A nanobody against a DUF7448 domain-containing protein

The target is a DUF7448 domain-containing protein, or possibly one domain of it: MINYGTKEQLKEQLLYKRIIKWAGDCLELEDGTIVTIEESEQDCCASAGGEFKDVKLDAVITDVEFGELEVVEGDEDFGEYSMRNTVTLYHNQNPIAIADCEADAGNGGYYYSVCSLVIKNVHYKVVEA

The starting nanobody is: QWQLVESGGGLVQAGGSLRLSCTASGFTLSSYRVGWYRQTAGNEREWVAFIFYDDMIVYADSVKGRFTISRDNAKNTVYLQMNSLKPEDTAVYYCAAKEYGKRRTSWGQGTPVTVSS

A model of the two together, with the target as the first chain:
Amino acid sequence: MINYGTKEQLKEQLLYKRIIKWAGDCLELEDGTIVTIEESEQDCCASAGGEFKDVKLDAVITDVEFGELEVVEGDEDFGEYSMRNTVTLYHNQNPIAIADCEADAGNGGYYYSVCSLVIKNVHYKVVEA
Amino acid sequence: QWQLVESGGGLVQAGGSLRLSCTASGFTLSSYRVGWYRQTAGNEREWVAFIFYDDMIVYADSVKGRFTISRDNAKNTVYLQMNSLKPEDTAVYYCAAKEYGKRRTSWGQGTPVTVSS
């Protein structure tokens, strides 16, 4: 069973730490904390995932905000859509990392998937479809 | 045909070592994030170690200092050297590769590791 955490627990793991390395779907913070973007759940042909974008090293994380759920255009004739959301890490009012996450519900929209940020095996849902 | 093949699993006594290998055929791993995951009965799969295309390496806290991931691009292979093994390391170990910029992960079939006390 997946251990899902709260947004407040996610903030506790991230706030007041600097991002010192990153690649693709992974950040490393100054205290050794590893943040990944993972497919927490999937069924059949559905998939979920994401990457970090616009990462600025050595800036202190002072806020974490979830974006708004967004339907991403797909093949309307076959009922294929993805859901997208973001988690933005800020230094003051400046974004310093964006987790760009997406999930789909597979063929015909009958299945589902979940994309999360993962820290120390705790999953923080970002988007599901 | 694309595939990932794991090898090197088996039965080992606590305190012992094993080296797992993950070899790709049909594609070149050098542009992929490659990782090891493990799964115990009744639990969800958890990541263990990643090596990225620029050789950034990360480990889960539970294995840091005991496990080492490495890549040999000439052999199209990623290794997981597991030292100081404990019974709680008992799991099926999976190799997984994710291409840069892609969402979907390609999985191997898994290799069982049993650490006896």
């Amino acid at each position: 069973m997946i251990n899902y955490g709260t947004k407040e627990q996610l903030k506790e793991q991230l706030l007041y730490k600097r991002i010192i390395k990153w690649a693709g779907d992974c950040l490393e913070l100054e205290d050794g904390t590893i943040v990944t973007i993972e497919e927490s759940e999937q069924d059949c042909c559905a998939s979920a995932g994401g990457e970090f974008k616009d990462v600025k090293l050595d800036a202190v994380i002072t806020d974490v905000e979830f974006g708004e759920l967004e339907v991403v255009e797909g093949d309307e004739d076959f009922g294929e859509y993805s859901m997208r959301n973001t988690v933005t890490l800020y230094h003051n009012q400046n974004p310093i990392a964006i987790a760009d996450c997406e999930a789909d519900a597979g063929n015909g929209g009958y299945y589902y998937s979940v994309c999360s940020l993962v820290i120390k095996n705790v999953h923080y849902k970002v988007v599901e479809a | 045909q694309w595939q990932l093949v794991e090898s090197g699993g088996g039965l080992v006594q606590a305190g012992g070592s094993l080296r797992l290998s993950c070899t790709a055929s049909g594609f070149t791993l050098s542009s992929y994030r490659v990782g090891w995951y493990r799964q115990t009965a009744g639990n969800e799969r958890e990541w263990v170690a990643f090596i990225f295309y620029d050789d950034m390496i990360v480990y889960a806290d539970s294995v840091k200092g005991r496990f080492t991931i490495s890549r040999d691009n000439a052999k199209n292979t990623v290794y997981l050297q597991m030292n100081s093994l404990k019974p709680e390391d008992t799991a099926v170990y999976y190799c997984a590769a994710k291409e840069y910029g892609k969402r979907r992960t390609s999985w191997g079939q898994g290799t069982p590791v049993t650490v006896s006390s």

Nothing here is measured: the structures are computed, as is every verdict on whether a mutation strengthens binding, weakens it or leaves it alone.

The first candidate is R33→H/K98→H/R104→M, numbered sequentially along the chain. In the parent, R33 of CDR1 and K98 of CDR3 both form salt bridges with target D25. K98 also hydrogen-bonds to the backbone of target G50, while R104, further along CDR3, bonds to the backbone of target C45 and rests against S47. The candidate ranks far worse and has no reliable pose. Histidine is short and mostly uncharged, so D25 probably loses both partners, although the three mutations cannot be judged separately.

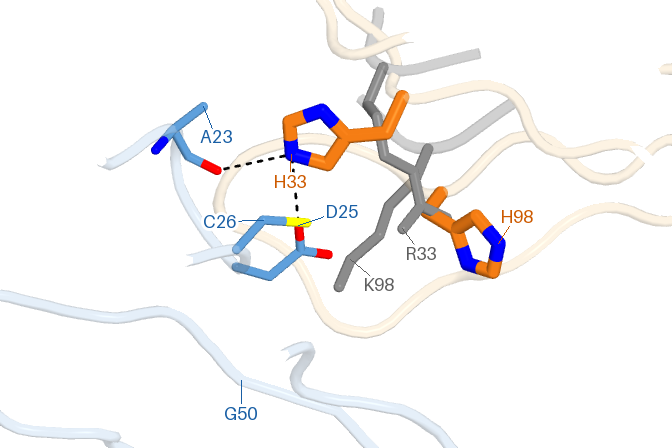
K98→H and R33→H near target D25 and G50, with old side chains in gray, new ones in orange and target residues in blue. Only one of the repeated predictions is pictured each time, with dashes for its possible hydrogen bonds; the discussion ignores those that don't recur across predictions.

Next, F50→T replaces a CDR2 ring that lies against T36, on a target strand. This mutation alone is predicted to be strongly deleterious. The nanobody can no longer be placed with confidence, and my inference is that a small, polar threonine cannot fill the space the ring occupied.

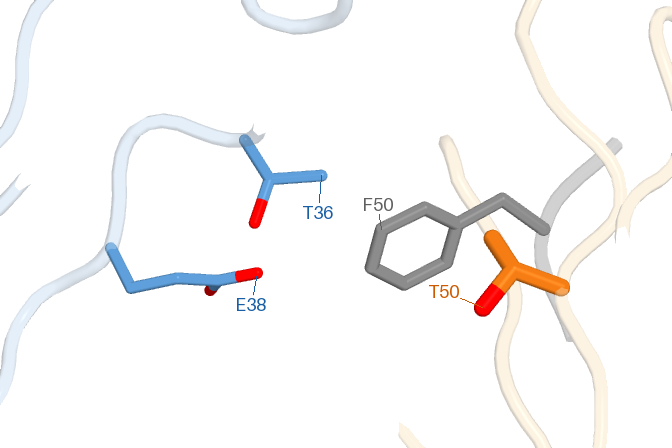
F50→T beside target T36 and E38.

D54→I/M56→F/G101→N alters two loops. In CDR2, D54 grazes target A23 and M56 lies along target K21, W22 and A23; in CDR3, the backbone of G101 hydrogen-bonds to target E51. The combination ranks worse than the parent. With no dependable pose, the cause stays open, though one possibility is that CDR3 needs the backbone freedom of glycine.

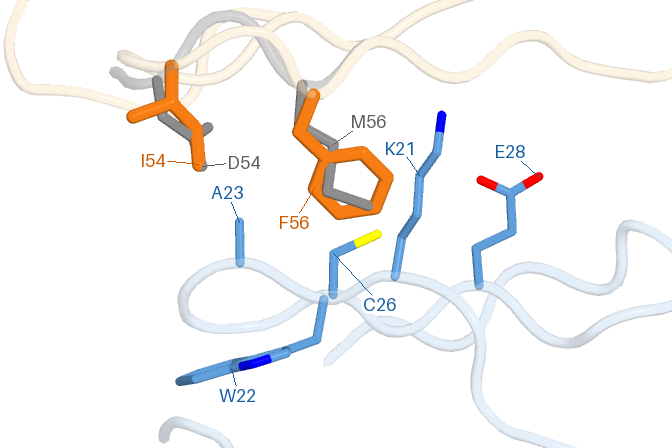
M56→F and D54→I with target K21, W22, A23, C26 and E28.

R33→V/F52→L/R103→S changes one partner of target D25, a CDR2 ring covering target A23 and C26, and a well-connected CDR3 arginine. That arginine, R103, hydrogen-bonds to target S47, lies across A48 and G49, and pairs with E102 and D104. The result ranks far worse, and no convincing complex emerges. Removing two positive charges that face acidic residues is a plausible cause; the leucine's own effect is unresolved.

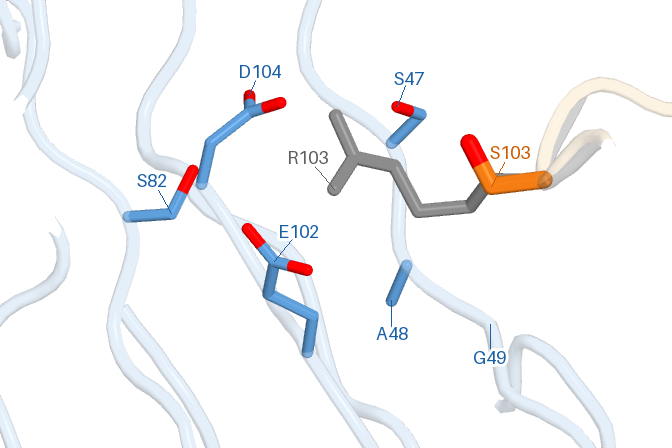
R103→S laid onto the parent's pose, near target S47, A48, G49, E102 and D104.

In R33→W/M56→I/R104→E, the contacts at stake are the salt bridge to target D25, the packing along target K21 to A23, and the backbone bond to target C45. Together the mutations are predicted to be highly deleterious. The new contacts are uncertain, but tryptophan cannot form a salt bridge, and glutamate would bring negative charge toward an already acidic surface.

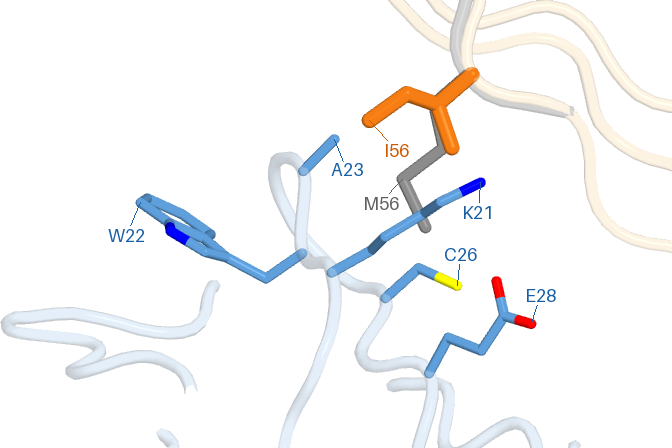
M56→I laid onto the parent's pose, beside target K21, W22 and A23.

R104→A changes only the arginine that meets target C45 and S47. It ranks far worse, leaving no trustworthy pose. Here the loss belongs to one side chain, and the likely reason is that alanine can neither reach the target backbone nor donate a side-chain hydrogen bond to it.

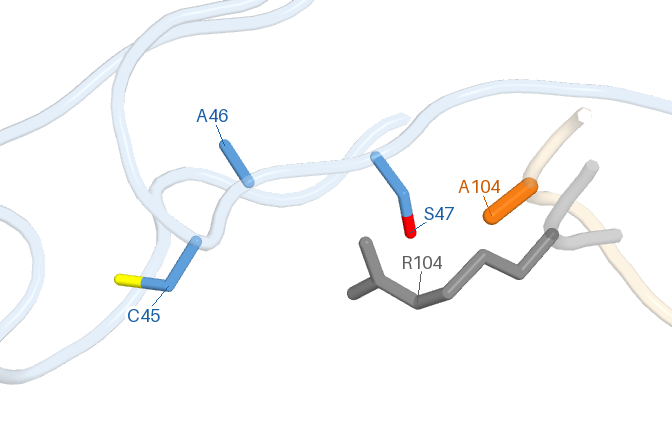
R104→A next to target C45, A46 and S47.

V58→R/R103→P/R104→E replaces both of those CDR3 arginines, which converge on target S47, along with a CDR2 valine touching target C26 and I34. This candidate ranks worse. Its placement is unreliable, so lost arginine contacts and a charge on a hydrophobic patch are only suspects. The contacts do not explain why the penalty is milder than for R104→A alone.

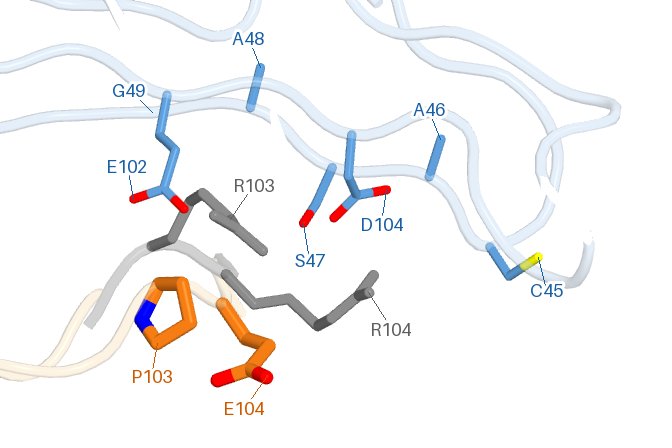
R103→P and R104→E laid onto the parent's pose, with target C45 to G49, E102 and D104.

With the starting design still the parent, Y53→R exchanges a CDR2 tyrosine that only brushes target G24. The mutation is predicted to be beneficial and is carried forward. R53 makes no persistent target contact, although binder R103 gains packing against target S47. Extra positive charge may suit this acidic target, but the local contacts offer no clear explanation.

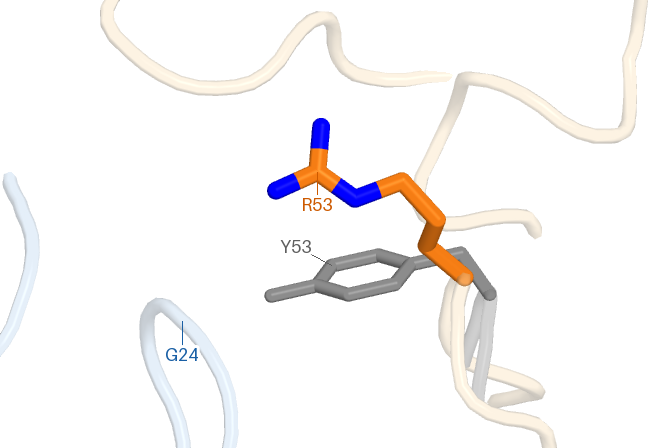
Y53→R near target G24.

On this new parent, R104→S puts a small hydroxyl side chain in place of the arginine at target C45 and S47. The candidate ranks far worse and gives no credible pose. Taken with the alanine result, this suggests that polarity is not enough, and that arginine's reach, charge or both matter.

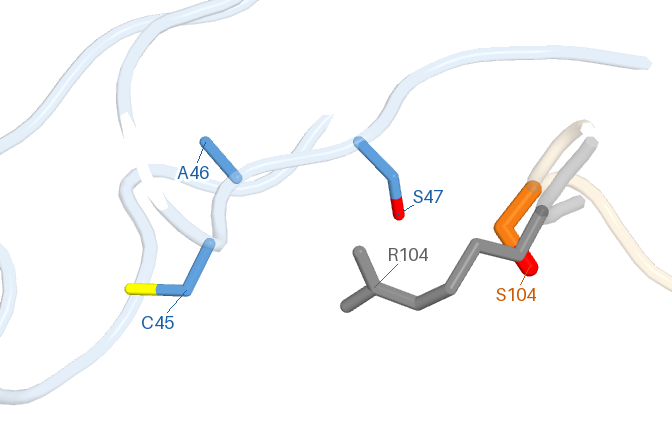
R104→S alongside target C45, A46 and S47.

F52→Y/D54→V/G101→R involves the ring over target A23 and C26, the aspartate at the edge of A23, and the glycine bonded to target E51. The set is predicted to be strongly deleterious. There is no firm geometry to inspect; the added hydroxyl might crowd position 52, or losing glycine might strain CDR3, but neither is tested alone.

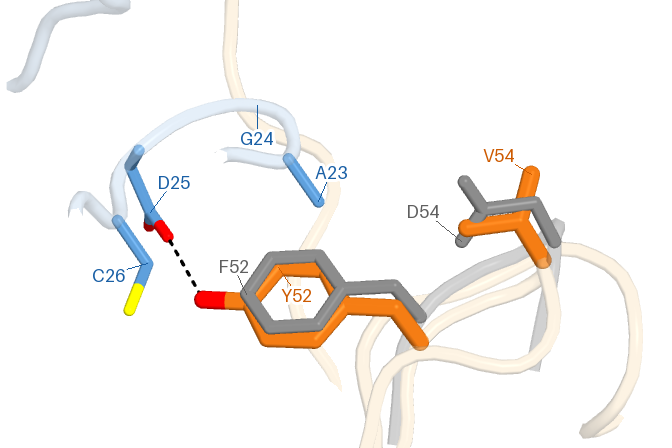
F52→Y and D54→V by target A23, G24, D25 and C26.

F50→L/V58→L/R103→S changes the packing on target T36, C26 and I34, and replaces the arginine that spans target S47 to G49 and pairs with E102 and D104. Against the parent it ranks far worse, with no well-defined complex. The leucines keep hydrophobic character but alter shape, while serine cannot keep the salt bridges, and either effect could contribute.

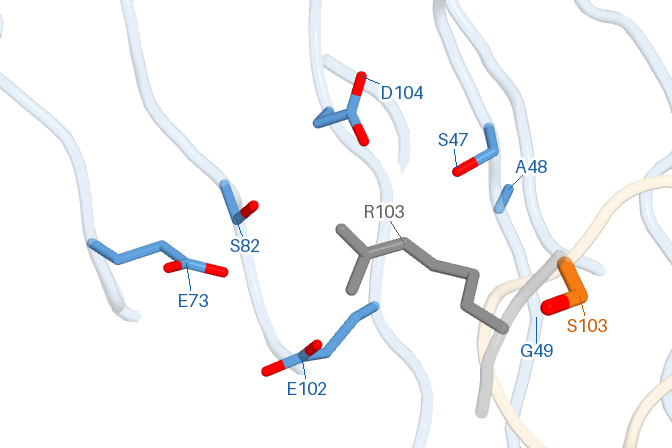
R103→S among target S47, A48, G49, E102 and D104.

Then comes M56→I/K98→R/R103→S, affecting the methionine along target K21 to A23, the lysine linking target D25 and G50, and again the partner of target E102 and D104. It is predicted to be very deleterious, and its pose is uncertain. Every candidate lacking R103 has ranked below its parent, which points to that arginine, although each carries other mutations too.

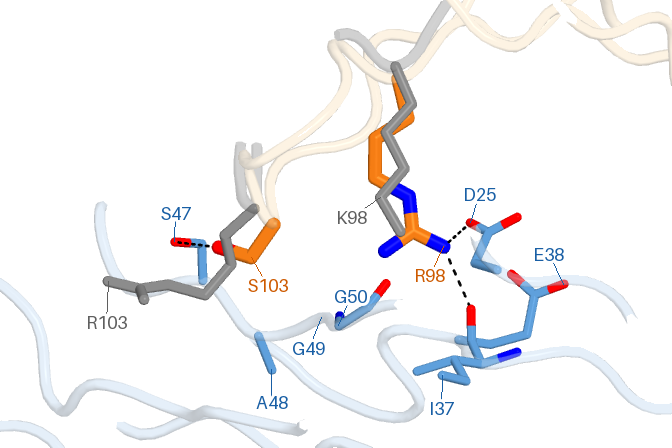
R103→S and K98→R with target D25, E38 and S47 to G50.

F52→L/M56→W/Y59→V stays within CDR2. In the parent, F52 covers target A23 and C26, M56 follows target K21 to A23, and Y59 has only a glancing contact with target I34. This candidate ranks better and becomes the parent. L52 keeps both contacts of the ring, and V59 has no lasting contact. W56 retains the methionine's partners, extends over target C26, L27 and E28, and hydrogen-bonds to E28.

The neighbors adjust as well. Binder F50 shifts from target T36 to C26 and binder R53 now meets target A23, while V58 loses its packing on target C26 and R103 its packing on target S47. The broad indole, with its NH donor, seems the likeliest source of the gain, perhaps helped by a smaller residue at 52, but no candidate isolates it.

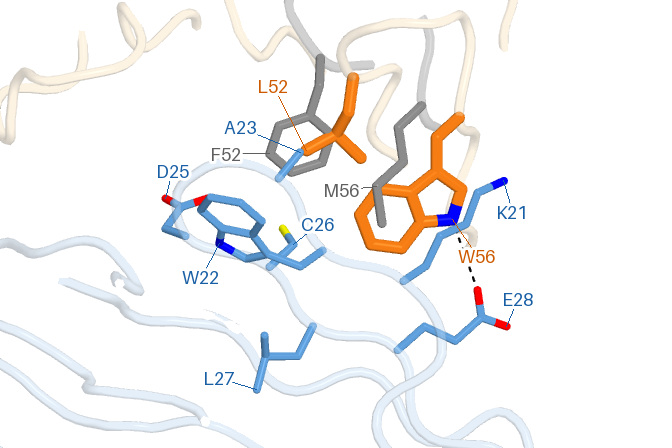
M56→W and F52→L against target K21 to A23 and D25 to E28.

L52→W puts a large aromatic where leucine sits on target A23 and C26. The mutation is predicted to be strongly deleterious, so leucine stays. W52 still touches both residues, but three other contacts disappear: binder W47 with target T36, binder F50 with target C26, and binder R53 with target A23. The extra bulk probably holds its neighbors away from the surface.

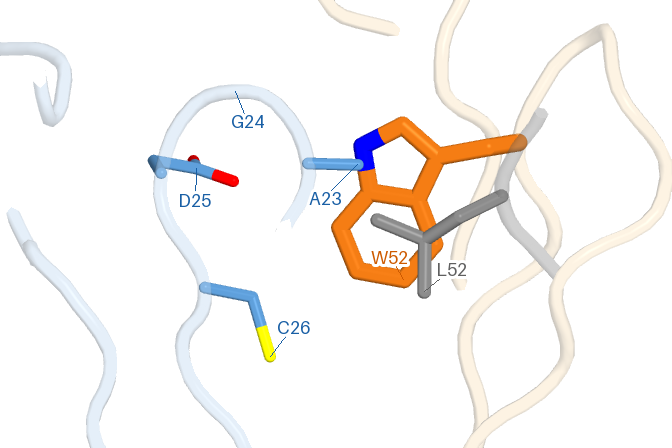
L52→W at target A23, G24, D25 and C26.

R33→F substitutes a neutral ring for the CDR1 arginine paired with target D25. It ranks far worse than the parent, and no pose can be trusted. This isolates position 33 and agrees with the histidine, valine and tryptophan candidates in suggesting that the salt bridge is needed.

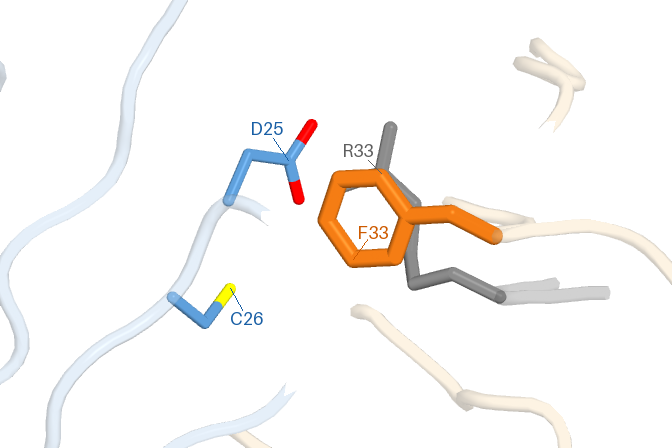
R33→F near target D25 and C26.

The best design overall carries F52→L/Y53→R/M56→W/Y59→V. It ranks far better than the start, and its interface is predicted with moderate confidence. Its sequence is: QWQLVESGGGLVQAGGSLRLSCTASGFTLSSYRVGWYRQTAGNEREWVAFILRDDWIVVADSVKGRFTISRDNAKNTVYLQMNSLKPEDTAVYYCAAKEYGKRRTSWGQGTPVTVSS

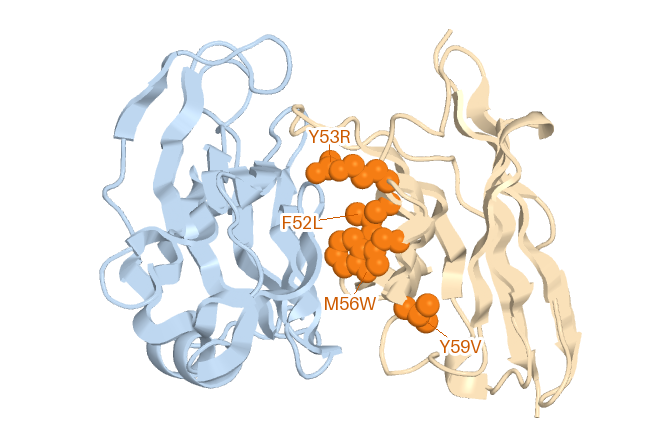
The whole final complex, with the target in pale blue, the binder in pale orange and side chains that differ from the start as orange spheres.

The predictions favor a binder that meets this acidic target with long, positive side chains: R33 and K98 at target D25, and R103 at target E102. They also favor keeping R104, even though it shows no steady contact in the final model. The evidence is direct for positions 33 and 104, but comes only from combined mutations for 98, 103 and the glycine at 101, whose backbone bonds to target E51.

Over the target strands, the predictions favor hydrophobic side chains of well-matched size: phenylalanine at 50, leucine at 52, tryptophan at 56 reaching target E28, and V58 with framework W47 on target I34. At the edge, arginine is preferred to tyrosine at 53. The changes to avoid are neutralizing or reversing the basic residues, shrinking position 50 to threonine, and overfilling position 52 with tryptophan.